Researcher: The target is the TrpR-like protein YerC/YecD from Eubacteriales.

Target sequence: MTNIRNESIDLLFNTIMDLSSVDEFYDFFTDVCTVKELQDMAQRLQIAIMLDKGISYQNITKETGVSAATIGRVSRCLNYGSGGYRSVIDRMKNKTDR

Starting binder: SEEFAKTAENMMNRVHELAKKAKTEEEKKMVEESFDSYEAILEYGDYYMKVGEGKIVKMIEEKLKEIINLPLEELRKKLFELLEEVKAQ

Modelled complex:
């Protein structure tokens, strides 16, 4: 098992946890990431949501233009990974304002 | 491209089913190796599709369909062999 925890990564995550508004997230992540990196992260979350809804790879590629490899990688993480996607998606589904 | 996406989904579902049944550490290792080979095959398939190598993409689709129902140990081996063949293109 690969453990990626270290002081640098802890600092990053603790810094992110102190952000308190969408505007602060935009400012910080726009500085830290390229536009493409941020867009790719947002897209991977959207793919995970679509997979959880049972949307086929074919329809995901049609709607988003993403490759089968990207969908497969997200699917592996969603169903066999660390539980990060699952935890977030389950929280979304438990909210009543949708 | 539609057929490639469908084939990709079917194989992912197959490896996931085998992952649920894996009990021994050896079986779990074979599952991880199968995922690794399969993801790499998809990366090459996507690349060949982008550059217009439709014949190679069709070969990948056909070989994935041929091996999808193999038992875990054989599937792992065939996925690795396919990856090596695709890399040699």

Modeller: Every structure and every effect on binding here is a computed prediction, not a measurement.

Researcher: The binder's Asp46, in helix 2, hydrogen-bonds to the target's Ser67 and the backbone of Ala68 and Ala69. How does Asp46→Met alter recognition?

Modeller: Predicted recognition worsens greatly, so the starting design remains the parent, the best so far on which each step builds. No reliable bound arrangement emerges, probably because methionine cannot replace the carboxylate's hydrogen bonds.

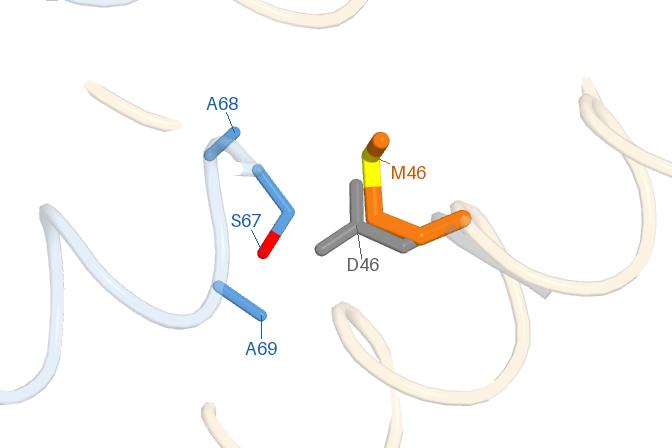
Asp46→Met, with the old side chain gray, the new one orange, and target Ser67, Ala68 and Ala69 blue. Only one of the repeated predictions is pictured each time, with dashes for its possible hydrogen bonds; the text follows the consensus of the predictions, so the two can differ.

Researcher: Binder Glu2, in helix 1, rests against target Gln58. Would Glu2→Ser be preferred over the parent?

Modeller: No, they are predicted to bind about equally, and the parent stays. Serine's backbone hydrogen-bonds to Gln58 and binder Lys6 now meets that residue, perhaps compensating for the shorter side chain.

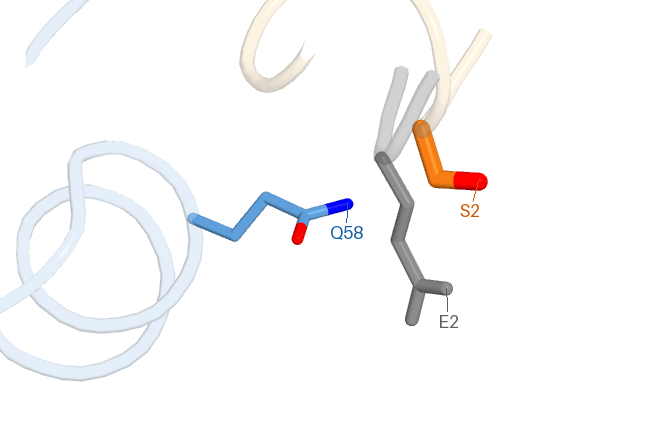
Glu2→Ser beside target Gln58.

Researcher: Binder Glu39, in helix 2, lies against target Arg76 in a salt bridge. What would you expect from Glu39→Pro?

Modeller: Expect much weaker binding, so the swap is dropped. The binder has no dependable placement on the target. Proline lacks a backbone amide hydrogen and probably distorts this interface helix.

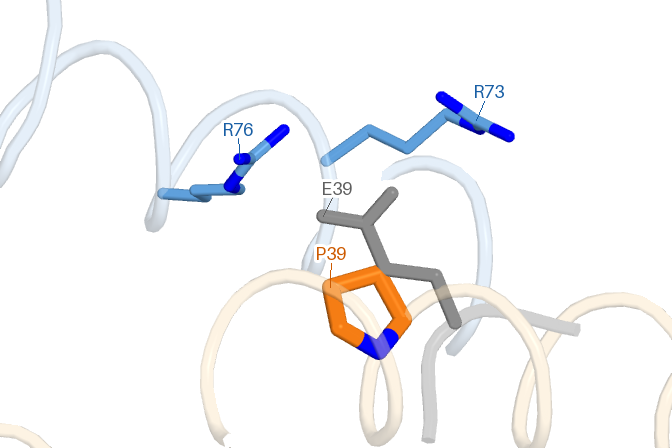
Glu39→Pro with target Arg73 and Arg76.

Researcher: Phe35, on the same helix, presses against target Arg76 and Tyr80. How does Phe35→Gly alter recognition?

Modeller: Modelled recognition worsens, and phenylalanine stays. Glycine only grazes Arg76, while Tyr80 loses binder Val31 and meets His16 instead. Removing the ring likely leaves a hollow, and glycine may loosen the helix.

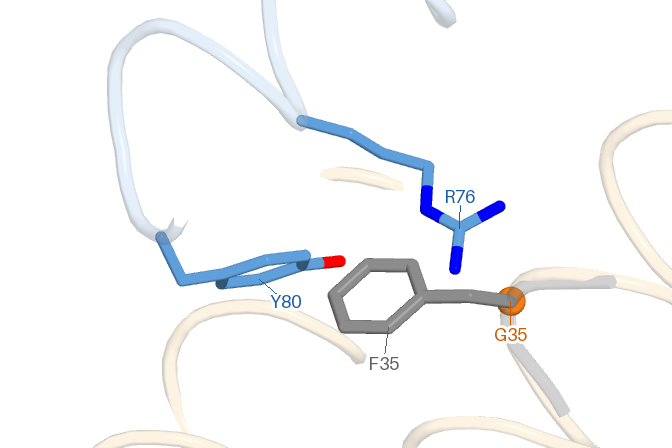
Phe35→Gly with target Arg76 and Tyr80.

Researcher: Binder Ala5, in helix 1, touches target Tyr57 and Gln58, while Val31, in helix 2, touches target Tyr80. Would Ala5→Leu together with Val31→Ile be preferred?

Modeller: Yes, this variant is predicted to bind better and becomes the parent. Leu5 reaches target Thr61 and Ala68, Ile31 keeps Tyr80, and binder Phe4 loses Ala68. Larger hydrophobic side chains may fill the interface better, but neither swap can be credited alone.

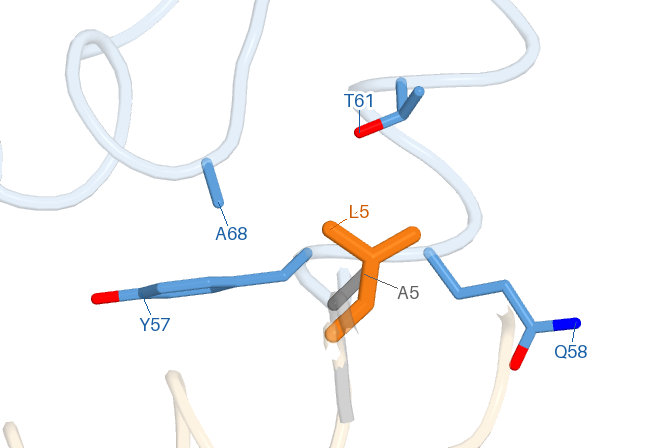
Ala5→Leu with target Tyr57, Gln58, Thr61 and Ala68.

Researcher: What would you expect from Phe35→Glu, replacing the ring against target Arg76 and Tyr80?

Modeller: Expect far weaker binding; the parent stands. Glu35 touches both residues and forms a salt bridge with Arg76, while binder Glu39 loses its packing there and pairs with target Arg73. An added charge pair apparently cannot replace a broad aromatic surface.

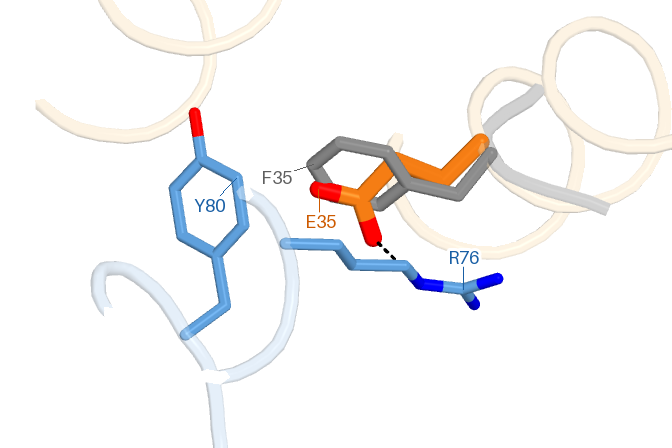
Phe35→Glu with target Arg76 and Tyr80.

Researcher: Binder Glu43, in helix 2, touches target Ala69 and forms a salt bridge with Arg73. How does Glu43→Gln alter recognition?

Modeller: Predicted recognition is essentially unchanged, so Glu43 stays. Glutamine keeps Ala69 but gives up the bridge. Binder Glu39 pairs with Arg73 instead, which may cover the loss.

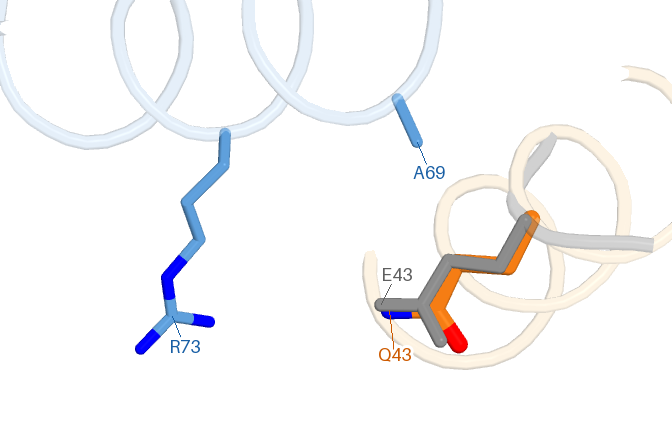
Glu43→Gln with target Ala69 and Arg73.

Researcher: In the parent, Glu39 lies along target Arg73 and Arg76, with a salt bridge to the latter. Would Glu39→Leu be preferred?

Modeller: Yes, predicted binding improves, and Leu39 joins the parent. It sits against target Gly72 and Arg73, and binder Met12 gains target Ser75. The surface left open by glycine probably suits a nonpolar, helix-friendly residue. Since the bridge is dispensable, the proline result more likely reflects backbone disruption.

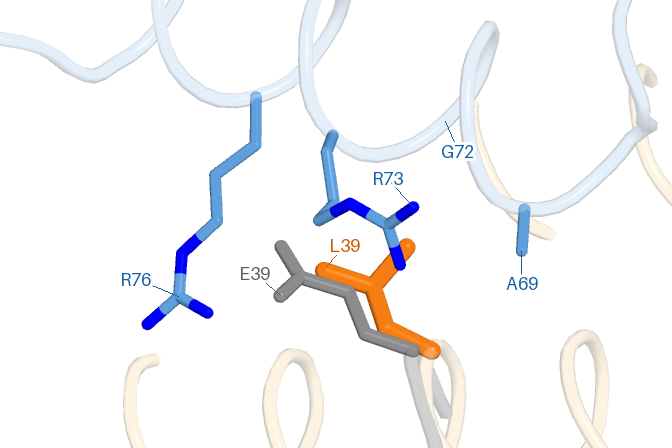
Glu39→Leu with target Ala69, Gly72, Arg73 and Arg76.

Researcher: Binder Glu62, in helix 3, has no lasting target contact. What would you expect from Glu62→Asp?

Modeller: Expect roughly unchanged binding, and the same parent. Aspartate keeps the charge and also stays off the target. Binder Leu5 picks up target Tyr57 without evident benefit.

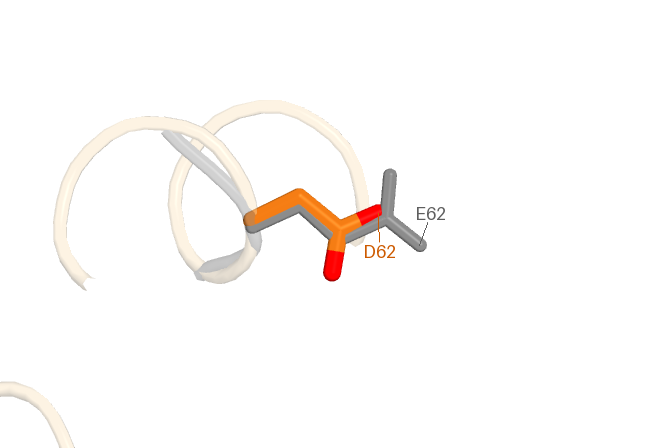
Glu62→Asp, with no target residue near enough to draw.

Researcher: Binder Tyr38, in helix 2, also lacks a consistent target contact. How does Tyr38→Leu alter recognition?

Modeller: Modelled recognition improves, and the swap is carried forward. Leu38 does not engage the target either. Binder Met12 gains target Tyr57 and loses Ser75, while binder Ala8 eases away from Tyr57. The effect may be indirect; the contacts do not settle why.

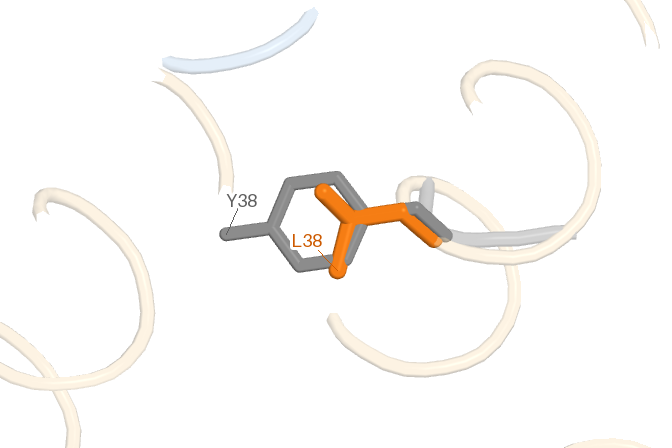
Tyr38→Leu, with no target residue near enough to draw.

Researcher: Binder Lys6, in helix 1, holds no target residue in this parent. Would Lys6→Ser be preferred?

Modeller: No, predicted binding is similar, so lysine stays. Serine finds no partner either, which probably explains the tie.

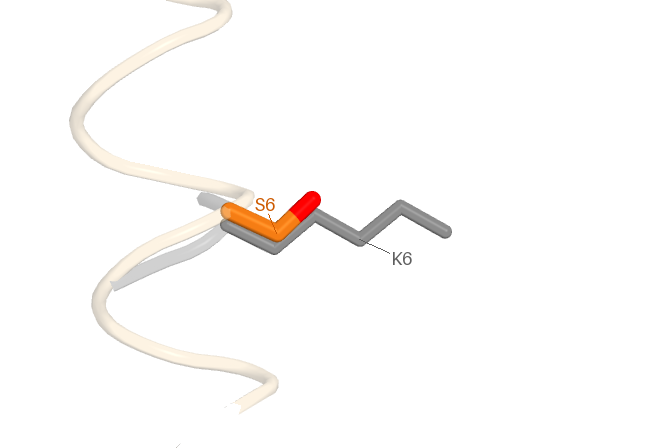
Lys6→Ser, with no target residue in drawing range.

Researcher: Binder Glu62 still sits off the interface. What would you expect from Glu62→Asp on the current parent?

Modeller: Again expect little change, and the swap is left out. Aspartate still makes no stable contact.

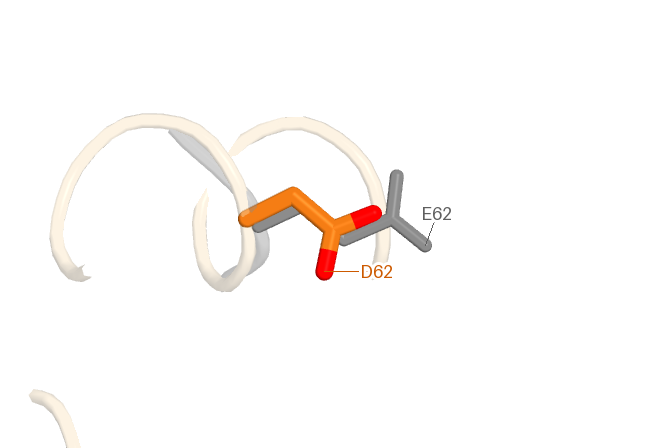
Glu62→Asp, with no target residue in drawing range.

Researcher: Binder Lys65, in helix 3, likewise has no regular target partner. How does Lys65→Glu alter recognition?

Modeller: Predicted recognition is about the same, and the parent stays. Glutamate remains unengaged, though binder Glu9 loses target Ser56. Charge here seems to matter little.

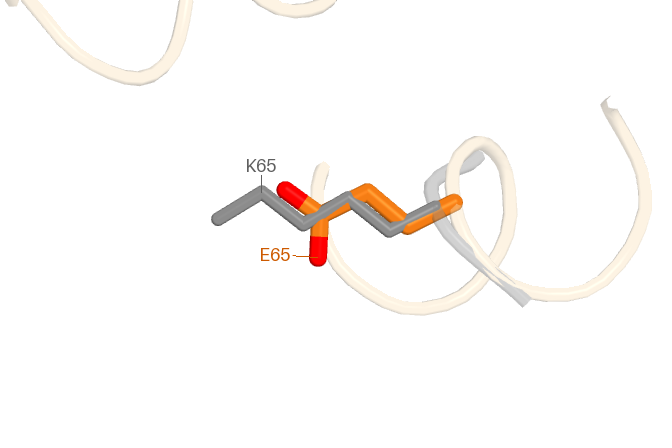
Lys65→Glu, with no target residue close enough to show.

Researcher: Back at binder Glu2, against target Gln58, would Glu2→Gln be preferred?

Modeller: No, neither is predicted to bind better, so Glu2 remains. Glutamine makes the same contact, suggesting that the charge is unnecessary.

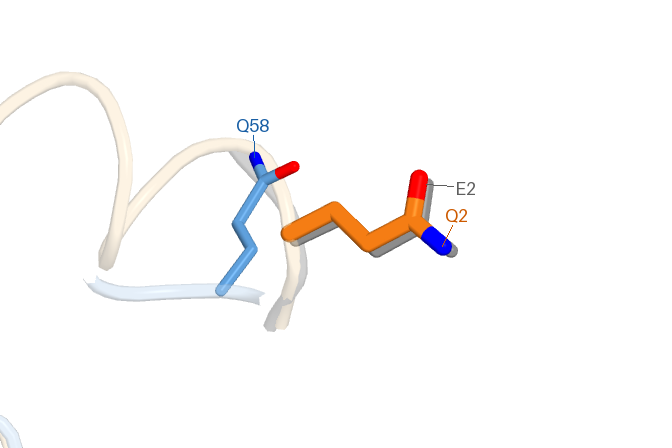
Glu2→Gln beside target Gln58.

Researcher: Binder Leu42, in helix 2, leans on target Ala69. What would you expect from Leu42→Met?

Modeller: Expect similar binding, with leucine retained. Methionine reaches target Ala68 as well as Ala69, but either hydrophobic side chain seems sufficient for this patch.

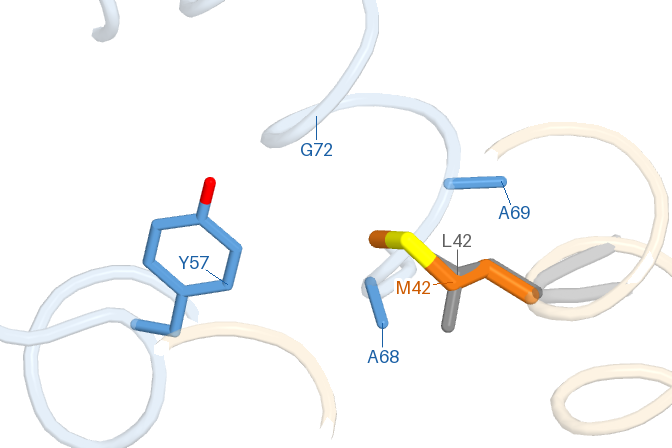
Leu42→Met with target Tyr57, Ala68, Ala69 and Gly72.

Researcher: Binder Ala8, in helix 1, only brushes target Tyr57 and Ala68. How does Ala8→Leu alter recognition?

Modeller: Computed recognition worsens, so alanine stays. Leucine touches them just as lightly, and binder Phe4, back against Ala68 in this parent, loses that contact. The extra bulk may crowd its neighbours.

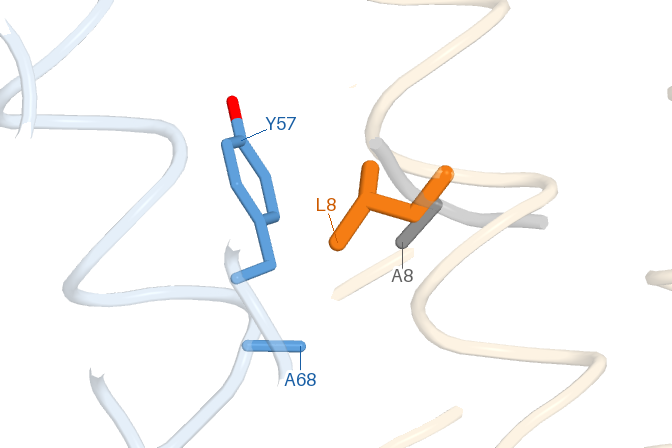
Ala8→Leu with target Tyr57 and Ala68.

Researcher: Binder Lys28, in helix 2, skims target Tyr80. Would Lys28→Glu be preferred?

Modeller: No, predicted binding is comparable, and the parent stands. Glutamate's contact is equally faint, probably too peripheral for the charge to count.

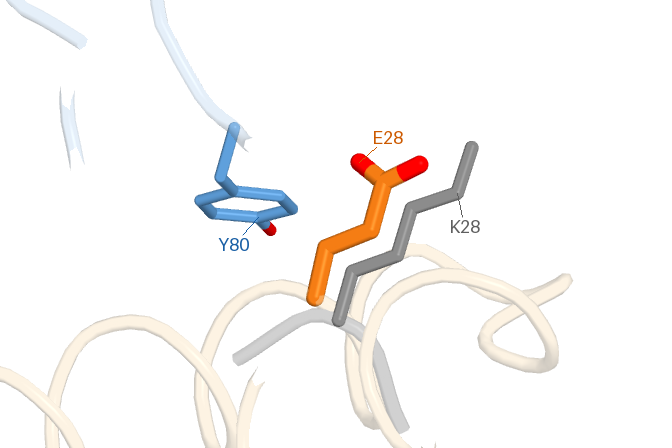
Lys28→Glu beside target Tyr80.

Researcher: What would you expect from a step combining Lys6→Ser and Glu62→Asp, both at binder positions without firm target contacts?

Modeller: Expect roughly unchanged binding, so neither is kept. The new residues stay clear of the target, as they do separately.

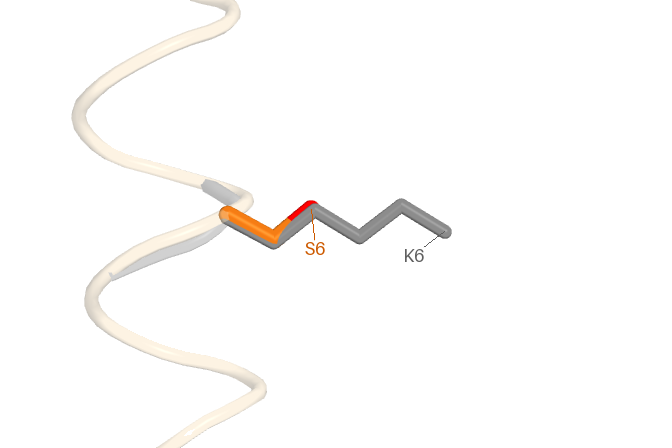
Lys6→Ser, with no target residue close enough to show.

Researcher: Which design is best overall?

Modeller: The one carrying Ala5→Leu, Val31→Ile, Glu39→Leu and Tyr38→Leu. It has a confidently modelled interface and is predicted to bind far better than the starting binder.

Final sequence: SEEFLKTAENMMNRVHELAKKAKTEEEKKMIEESFDSLLAILEYGDYYMKVGEGKIVKMIEEKLKEIINLPLEELRKKLFELLEEVKAQ

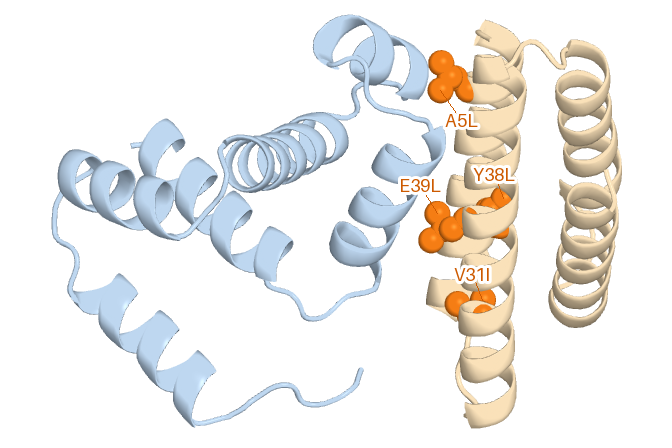
The final complex, with the target pale blue, the binder pale orange and the changed side chains as orange spheres.

Researcher: What does this target want from a binder?

Modeller: The predictions favor two anchors on binder helix 2: Asp46, hydrogen-bonding to target Ser67 and the backbone of Ala68 and Ala69, and aromatic Phe35 against target Arg76 and Tyr80. Between them, they favor leucine at 39 over target Gly72 and Arg73, and accept leucine or methionine at 42. Leucine also beats tyrosine at 38, apparently indirectly. Binder Glu32 and Asp36 form salt bridges with Arg76, though no step tests them.

On helix 1, Leu5 covers target Tyr57, Gln58, Thr61 and Ala68, with its benefit seen only alongside Ile31. Binder Glu9, Met12 and His16 add untested contacts, while positions 2, 6, 28, 43, 62 and 65 tolerate the swaps tried.

The predictions argue against losing the hydrogen bonds at 46, proline at 39, added bulk at 8, and trading the ring at 35 for glycine or glutamate, even when that gains a salt bridge.